An arginine side chain, long and greasy along its stem but positively charged at its tip, was the signature of this site, recurring along one strand of the target. That target was a PepSY domain-containing protein from Amaricoccus, possibly a single domain of it, and the binder was a nanobody (VHH). Every structure and outcome described here was computed, and none was measured.

Target sequence: MRIVPLAFAATLTALPAAAQNLPPANSLPLSEVVAKVEKTQPVRVFTEIEWEDDGYWDFDFINTDNRRARIRIDPFSGEPWSRRR

Starting nanobody sequence: EVQLVESGGGLVQAGGSLRLSCAASGFTVSDNSMTWYRQAPGKEREWVAAILPNGKTSYADSVKGRFTISRDNSKNTVYLQMNSLKPEDTAVYYCNVEVEEYGGLYLDYWGQGTQVTVSS

Predicted starting complex, target first:
């Protein structure tokens, strides 16, 4: 069970109060990023997808072992994000 | 193997105090955000307090001024000091951490919880 602060799910047309905090225009579409995460991680169900101020997608999911997991994703490559990349 | 073991719960009269401990192994407490949650019967699990790697703390409004989260890095242990306890603080208290397994991938770990019961 997830007990985390509620975050807005990113939508194609949604413009939240922090509009200057959007994914860069030249980044991959979210649908493509989701597809890449599903191919590389044992995702049973996504529980939250959030754009973070530090410049990455944050995917919360339940894996196929029924454990909570979270992965940070580079919006340009769709690969795992780290601060030093 | 990551493990979290909570202890220090019990029965206490309203106005009393308890100190909860969360003994951690398999990761370094000071490198991770450590969080306390609680769950009362019939309610959703509720965020209570957090301590970040840089030492900054944050609290739910319902516990501010009464609860203090802290850690002892030499014992790899997180504490929740609970003062001025109220019957509505009655719950199972859980320690939680998200630990990075690979670059960018975090797994969520929970202790089994410790019961706190506050009688009026």

Residues are numbered sequentially along each chain, without an antibody numbering scheme. In the starting model, the binder's CDR3 loop lay along the target strand from Arg67 to Arg72, and binder Gly104, Tyr106 and Asp108 formed backbone-to-backbone hydrogen bonds with target Arg72, Arg70 and Arg68, respectively. Each variant was made from, and compared with, the best design up to that point, called the baseline.

## Variant 1: L105G

Binder Leu105 packed against target Ile71, and L105G removed its side chain. The binder was predicted to be far looser than the baseline. No reliable pose emerged. Glycine offers no hydrophobic surface to an isoleucine and makes the backbone more flexible, and either effect could explain the loss.

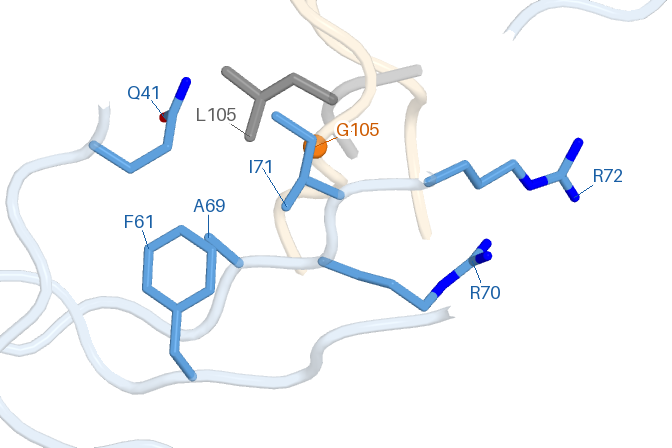
L105G laid onto the earlier pose near target Gln41, Phe61 and Ile71, with the old side chain gray, the new one orange and target residues blue. These views use one predicted model apiece and draw its polar contacts as dashes; a bond that most other predictions lack is treated as absent in the text.

## Variant 2: L105D/D108L

This variant replaced binder Leu105, the partner of target Ile71, and binder Asp108, which paired with the backbone of target Arg68 and packed against that residue. Scoring suggested much poorer binding. The complex could not be modelled with confidence. A carboxylate beside Ile71 was a plausible cause, although the leucine at 108 may have contributed.

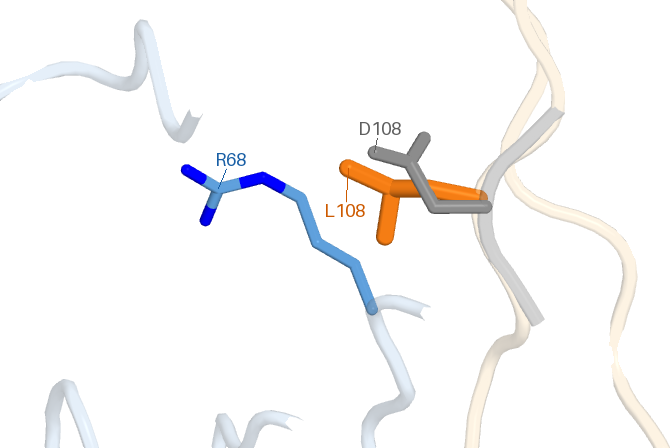
D108L laid onto the earlier pose beside target Arg68.

## Variant 3: D108Q

D108Q exchanged the binder's acid next to target Arg68 for a neutral amide. The binder ended up with about the same predicted affinity, and the baseline was retained. Gln108 kept both the backbone hydrogen bond and the packing with Arg68, suggesting that the charge mattered little at this stage.

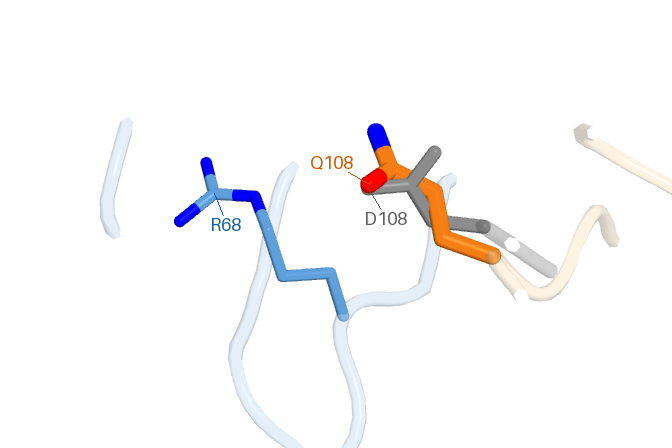
D108Q beside target Arg68.

## Variant 4: E98Q/L107F

Binder Glu98 formed a salt bridge with target Arg70, and binder Leu107 rested on target Ala69. With E98Q/L107F, the model indicated a looser binder than the baseline. Its placement was uncertain. The aromatic ring may have been too bulky for this spot, or the salt bridge may have been lost without compensation.

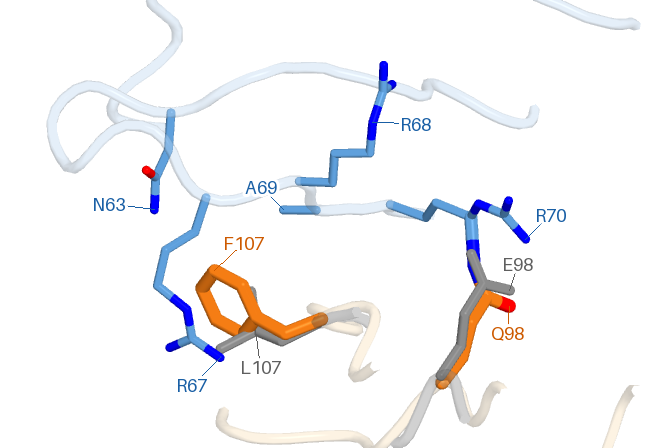
E98Q/L107F near target Arg67, Ala69 and Arg70.

## Variant 5: L105D/L107I

Both binder leucines were mutated, Leu105 from its contact with target Ile71 and Leu107 from its contact with target Ala69. The calculation pointed to much poorer binding. No dependable pose was found. L105D, shared with variant 2, was the likelier cause because it put a charge on a hydrophobic contact, but it was not tested alone.

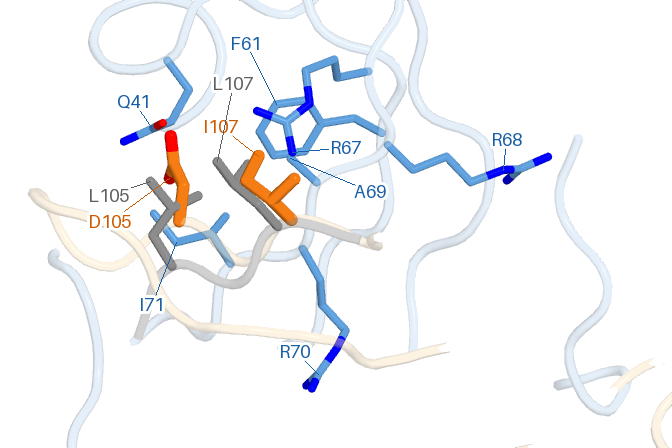
L105D/L107I laid onto the earlier pose near target Phe61, Ala69 and Ile71.

## Variant 6: E98M/Y106F

Binder Glu98 was salt-bridged to target Arg70, while binder Tyr106 paired with the Arg70 backbone and packed against target Arg70 and Arg72. As for E98M/Y106F, the binder was expected to bind better, and it became the baseline.

Met98 packed against target Ala69 and Arg70, Phe106 preserved the tyrosine's contacts, and binder Asp108 gained a salt bridge with target Arg68. Neither the original salt bridge nor the tyrosine hydroxyl was therefore essential. A flexible nonpolar chain may have suited the alanine and the arginine stem, though the credit could not be divided between the mutations.

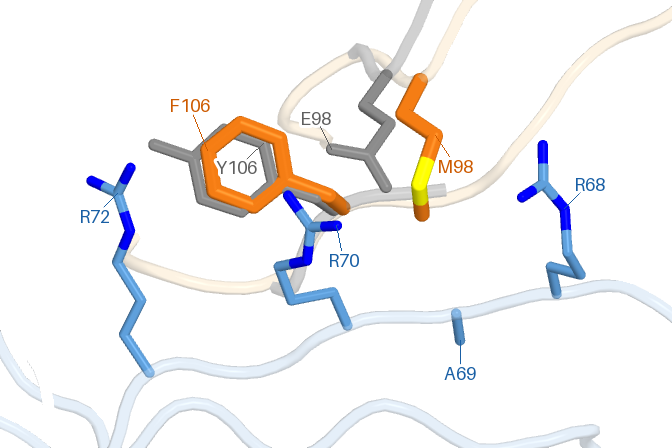
E98M/Y106F near target Ala69, Arg70 and Arg72.

## Variant 7: D108Q

D108Q was applied to the new baseline, where binder Asp108 made a salt bridge, hydrogen bonds and packing with target Arg68, plus a backbone hydrogen bond to target Arg67. The predicted binder was far looser than the baseline. It had no well-defined pose. The contrast with variant 3 suggested that the interface had come to rely on this acid, whose salt bridge glutamine could not reproduce.

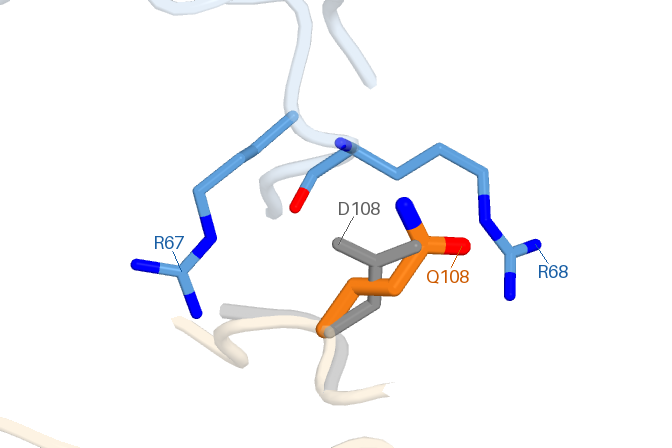
D108Q laid onto the earlier pose beside target Arg67 and Arg68.

## Variant 8: L105W/D108Y

Large aromatics replaced binder Leu105, on target Ile71, and binder Asp108, bonded to target Arg67 and Arg68. Scoring indicated much weaker binding. The binder could not be placed reliably. Tyrosine removed the charge that appeared important in variant 7, and tryptophan may also have crowded Ile71.

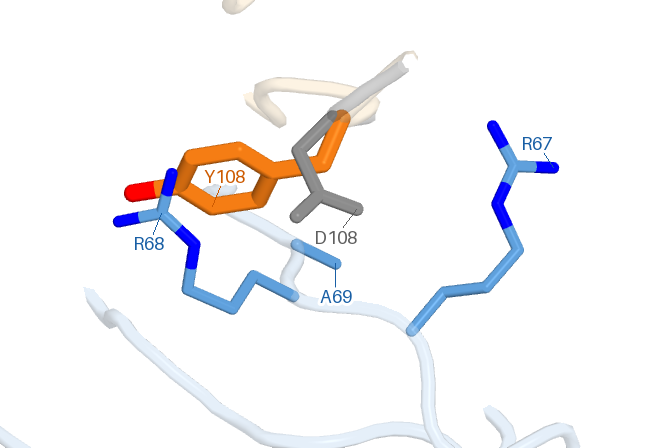
D108Y laid onto the earlier pose near target Arg67, Arg68 and Ala69.

## Variant 9: Y102L/D108Y

Binder Tyr102 had no consistent target contact, whereas binder Asp108 engaged target Arg67 and Arg68. With both mutated, the binder came out far worse in predicted affinity. Again no trustworthy pose emerged. Loss of the acid was the simplest explanation, although an effect of Leu102 on loop shape could not be excluded.

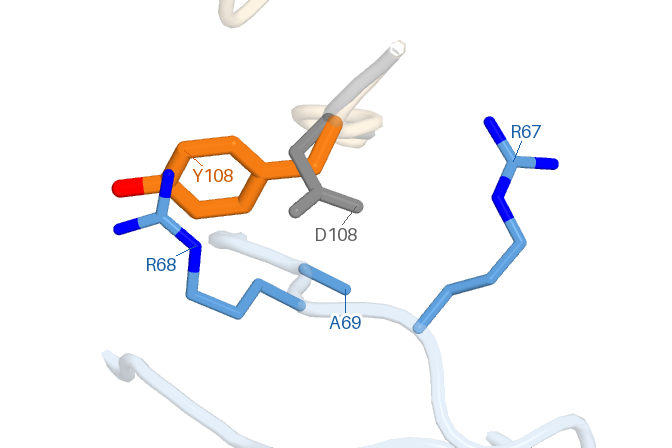
D108Y, from Y102L/D108Y, laid onto the earlier pose near target Arg67, Arg68 and Ala69.

## Variant 10: M98Y/Y109E

Binder Met98 packed against target Ala69 and Arg70, and binder Tyr109 only grazed target Arg67. M98Y/Y109E was modelled as far looser than the baseline. The binding mode was unresolved. A rigid ring may have fitted poorly where methionine could bend, and adding an acid near the arginines did not rescue the pair.

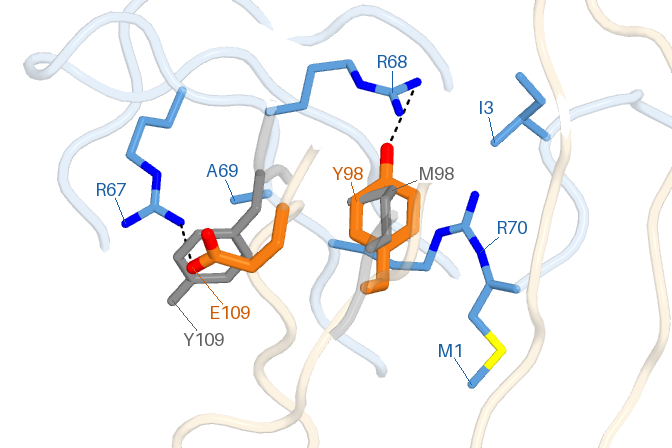
M98Y/Y109E near target Arg67, Ala69 and Arg70.

## Variant 11: N96I/Y109T

Binder Asn96 hydrogen-bonded to target Arg68, and binder Tyr109 lightly touched target Arg67. The computed result for N96I/Y109T was much poorer binding. Neither new residue held a target contact, and the salt bridge from binder Asp108 to Arg68 disappeared. Asn96 may have helped position that arginine, which isoleucine could not do, but the shortening at 109 may also have mattered.

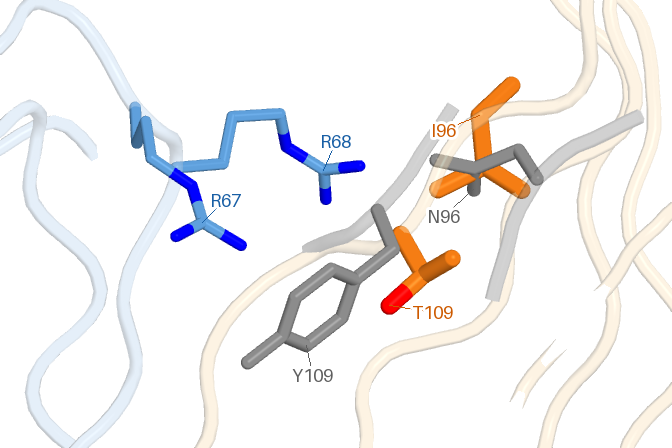
N96I/Y109T near target Arg67 and Arg68.

## Variant 12: E101V/G103P

Binder Glu101 made no lasting target contact, and binder Gly103 brushed target Pro80 and Trp81. After E101V/G103P, the binder was predicted to bind better, and both mutations were carried forward. Val101 also lacked steady contacts, while Pro103 lightly touched Pro80, Trp81 and target Ser82. These contacts did not explain the gain; proline may have stiffened the loop in a favorable shape.

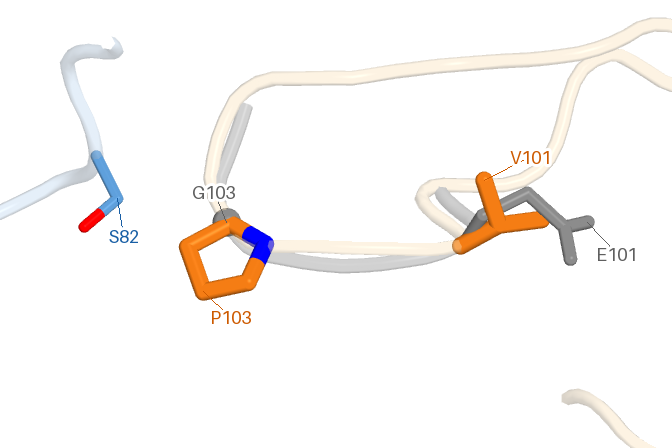
E101V/G103P near target Ser82.

## Variant 13: D108E

In this baseline, binder Asp108 made its salt bridge and a backbone hydrogen bond with target Arg67, while still pairing with and packing against target Arg68. D108E was predicted to be tighter and became the baseline.

Glu108 kept the backbone bonds and packing but formed its salt bridge with Arg68. Binder Tyr109 now packed against Arg67, while binder Phe106 lost its packing on target Arg70. The extra methylene probably let the charge reach an arginine with better geometry.

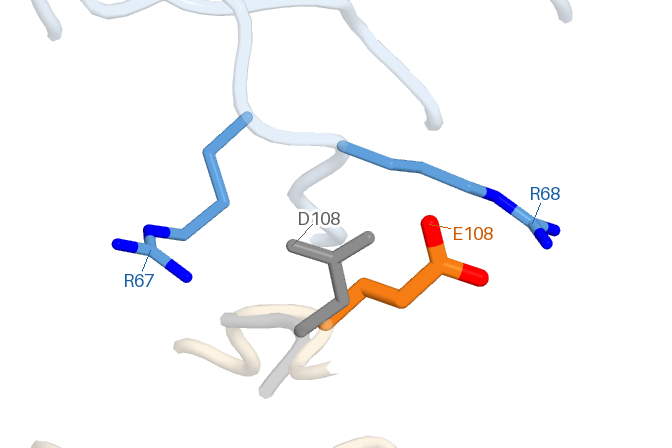
D108E beside target Arg67 and Arg68.

## Variant 14: V99P/L107I

Binder Val99 had no stable target contact, and binder Leu107 packed against target Arg67 and Ala69. Scoring V99P/L107I suggested better binding, and the pair was kept. Pro99 made no steady contact either, and Ile107 packed only against Arg67, so the gain was not evident from the contacts. Proline restricts the backbone and β-branched isoleucine favors extended strands, so either may have preorganized CDR3. The result also supported L105D as the main liability in variant 5.

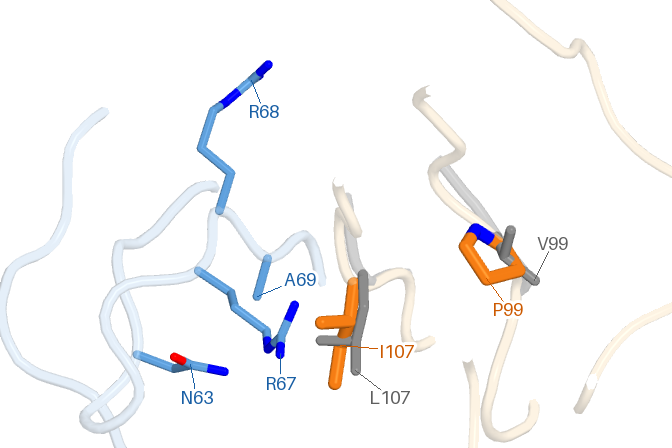
V99P/L107I near target Asn63, Arg67 and Ala69.

## Variant 15: G104V/E108Q

Binder Gly104 and Glu108 held the two ends of the backbone pairing, at target Arg72 and Arg68, respectively. With G104V/E108Q, the binder ended up with much weaker predicted binding. The pose shifted: Val104 packed against Arg68, Gln108 skimmed target Pro80, Trp81 and Ser82, and binder Leu105 lost the contact it had acquired with target Gln41. Branching at 104, loss of the acid, or both may have undone the pairing.

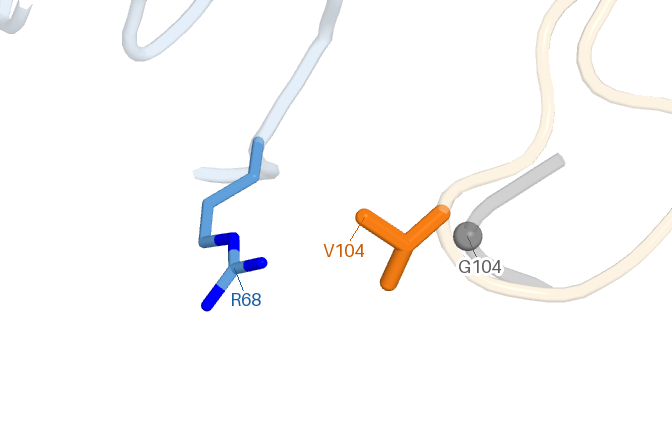
G104V near target Arg68, with the old binder laid onto the new pose.

## Variant 16: G104L/L105I

Binder Gly104 paired with the backbone of target Arg72, and binder Leu105 packed against target Gln41 and Ile71. The modelled binder was far looser than the baseline. Leu104 packed against target Pro80, Trp81 and Ser82 but lost the Arg72 hydrogen bond, and Ile105 retained only Ile71. The new packing apparently did not make up for the lost pairing and reach.

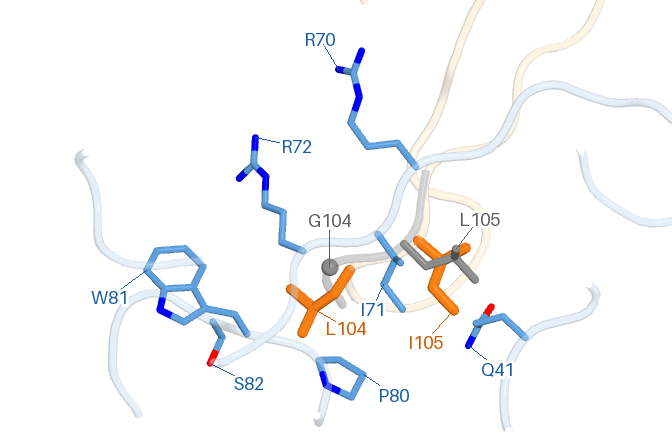
G104L/L105I near target Gln41, Ile71, Arg72 and Trp81.

## Variant 17: G104M

G104M alone added a side chain to the binder residue that paired with target Arg72. The calculation suggested essentially unchanged binding, and glycine was retained. Met104 kept the backbone hydrogen bond and packed against Arg72 and target Trp81. An unbranched chain thus seemed to fit, although its extra contacts brought no clear predicted benefit.

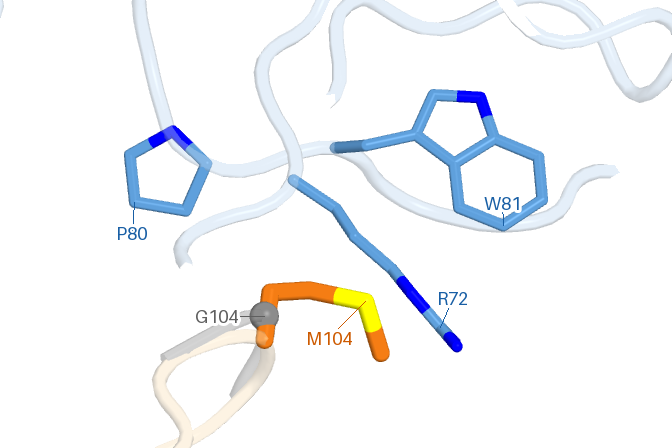
G104M near target Arg72, Pro80 and Trp81.

## Variant 18: L105R/F106I

Binder Leu105 packed against target Gln41 and Ile71, while binder Phe106 paired with target Arg70 and lay against target Arg72. As for L105R/F106I, the binder was expected to bind far worse.

Arg105 hydrogen-bonded to Gln41 and still touched Ile71. Ile106 kept the backbone bond but packed against Arg70 instead of Arg72. Binder Glu100 gained a salt bridge with Arg72, and binder Met98 lost contact with target Ala69. The new polar bonds were probably outweighed by losing the aromatic ring or by adding positive charge to an arginine-rich site.

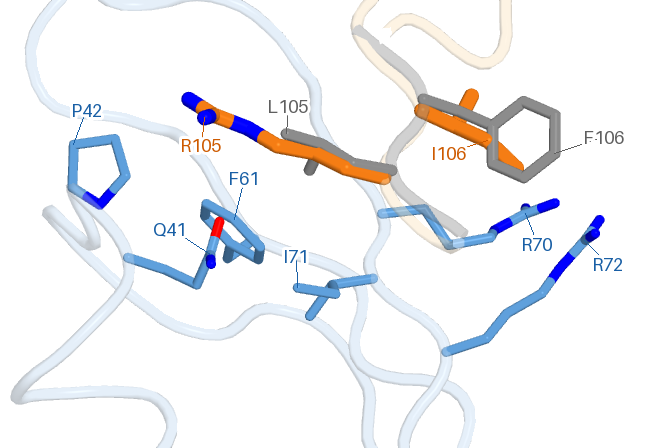
L105R/F106I near target Gln41, Arg70, Ile71 and Arg72.

## Final design and site preferences

The best design was variant 14, which carried E98M/V99P/E101V/G103P/Y106F/L107I/D108E. It was predicted to bind far better than the starting nanobody, with a confidently modelled interface.

Final nanobody sequence: EVQLVESGGGLVQAGGSLRLSCAASGFTVSDNSMTWYRQAPGKEREWVAAILPNGKTSYADSVKGRFTISRDNSKNTVYLQMNSLKPEDTAVYYCNVMPEVYPGLFIEYWGQGTQVTVSS

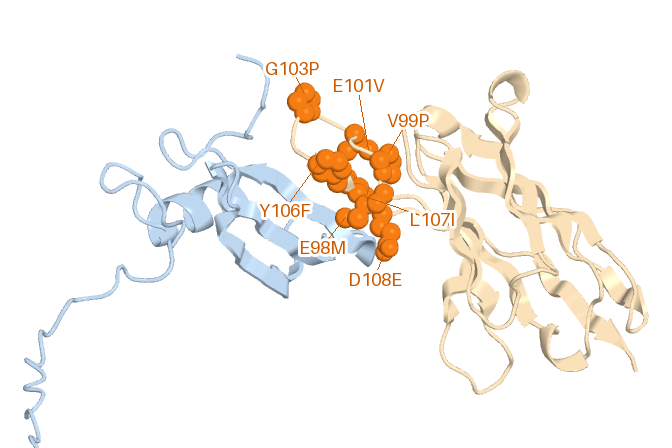
The final complex, with the target pale blue, the binder pale orange and side chains that differ from the start shown as orange spheres.

The predictions favored a CDR3 that paired with the target strand through the backbones of binder residues 104, 106 and 108, opposite target Arg72, Arg70 and Arg68. The preferred binder side chains were leucine at 105 against target Gln41 and Ile71, an aromatic at 106 against Arg72, and flexible methionine at 98 against Arg68 and Ala69. Binder Ile107 and Tyr109 covered target Arg67. Position 108 favored an acid, with glutamate ahead of aspartate, although its salt bridge did not persist in the final model. Position 104 accepted glycine or methionine, and prolines at 99 and 103 accompanied gains, perhaps by stiffening the loop.

The predictions disfavored removing the side chain at 105, and every other replacement there also fell in a poorer variant. They likewise disfavored neutralizing 108 once Met98 and Phe106 were present. Branched residues at 104, aromatics at 98 or 107, isoleucine at 106, and replacement of Asn96 or Tyr109 appeared only in unfavorable pairs, so the case against each was less certain.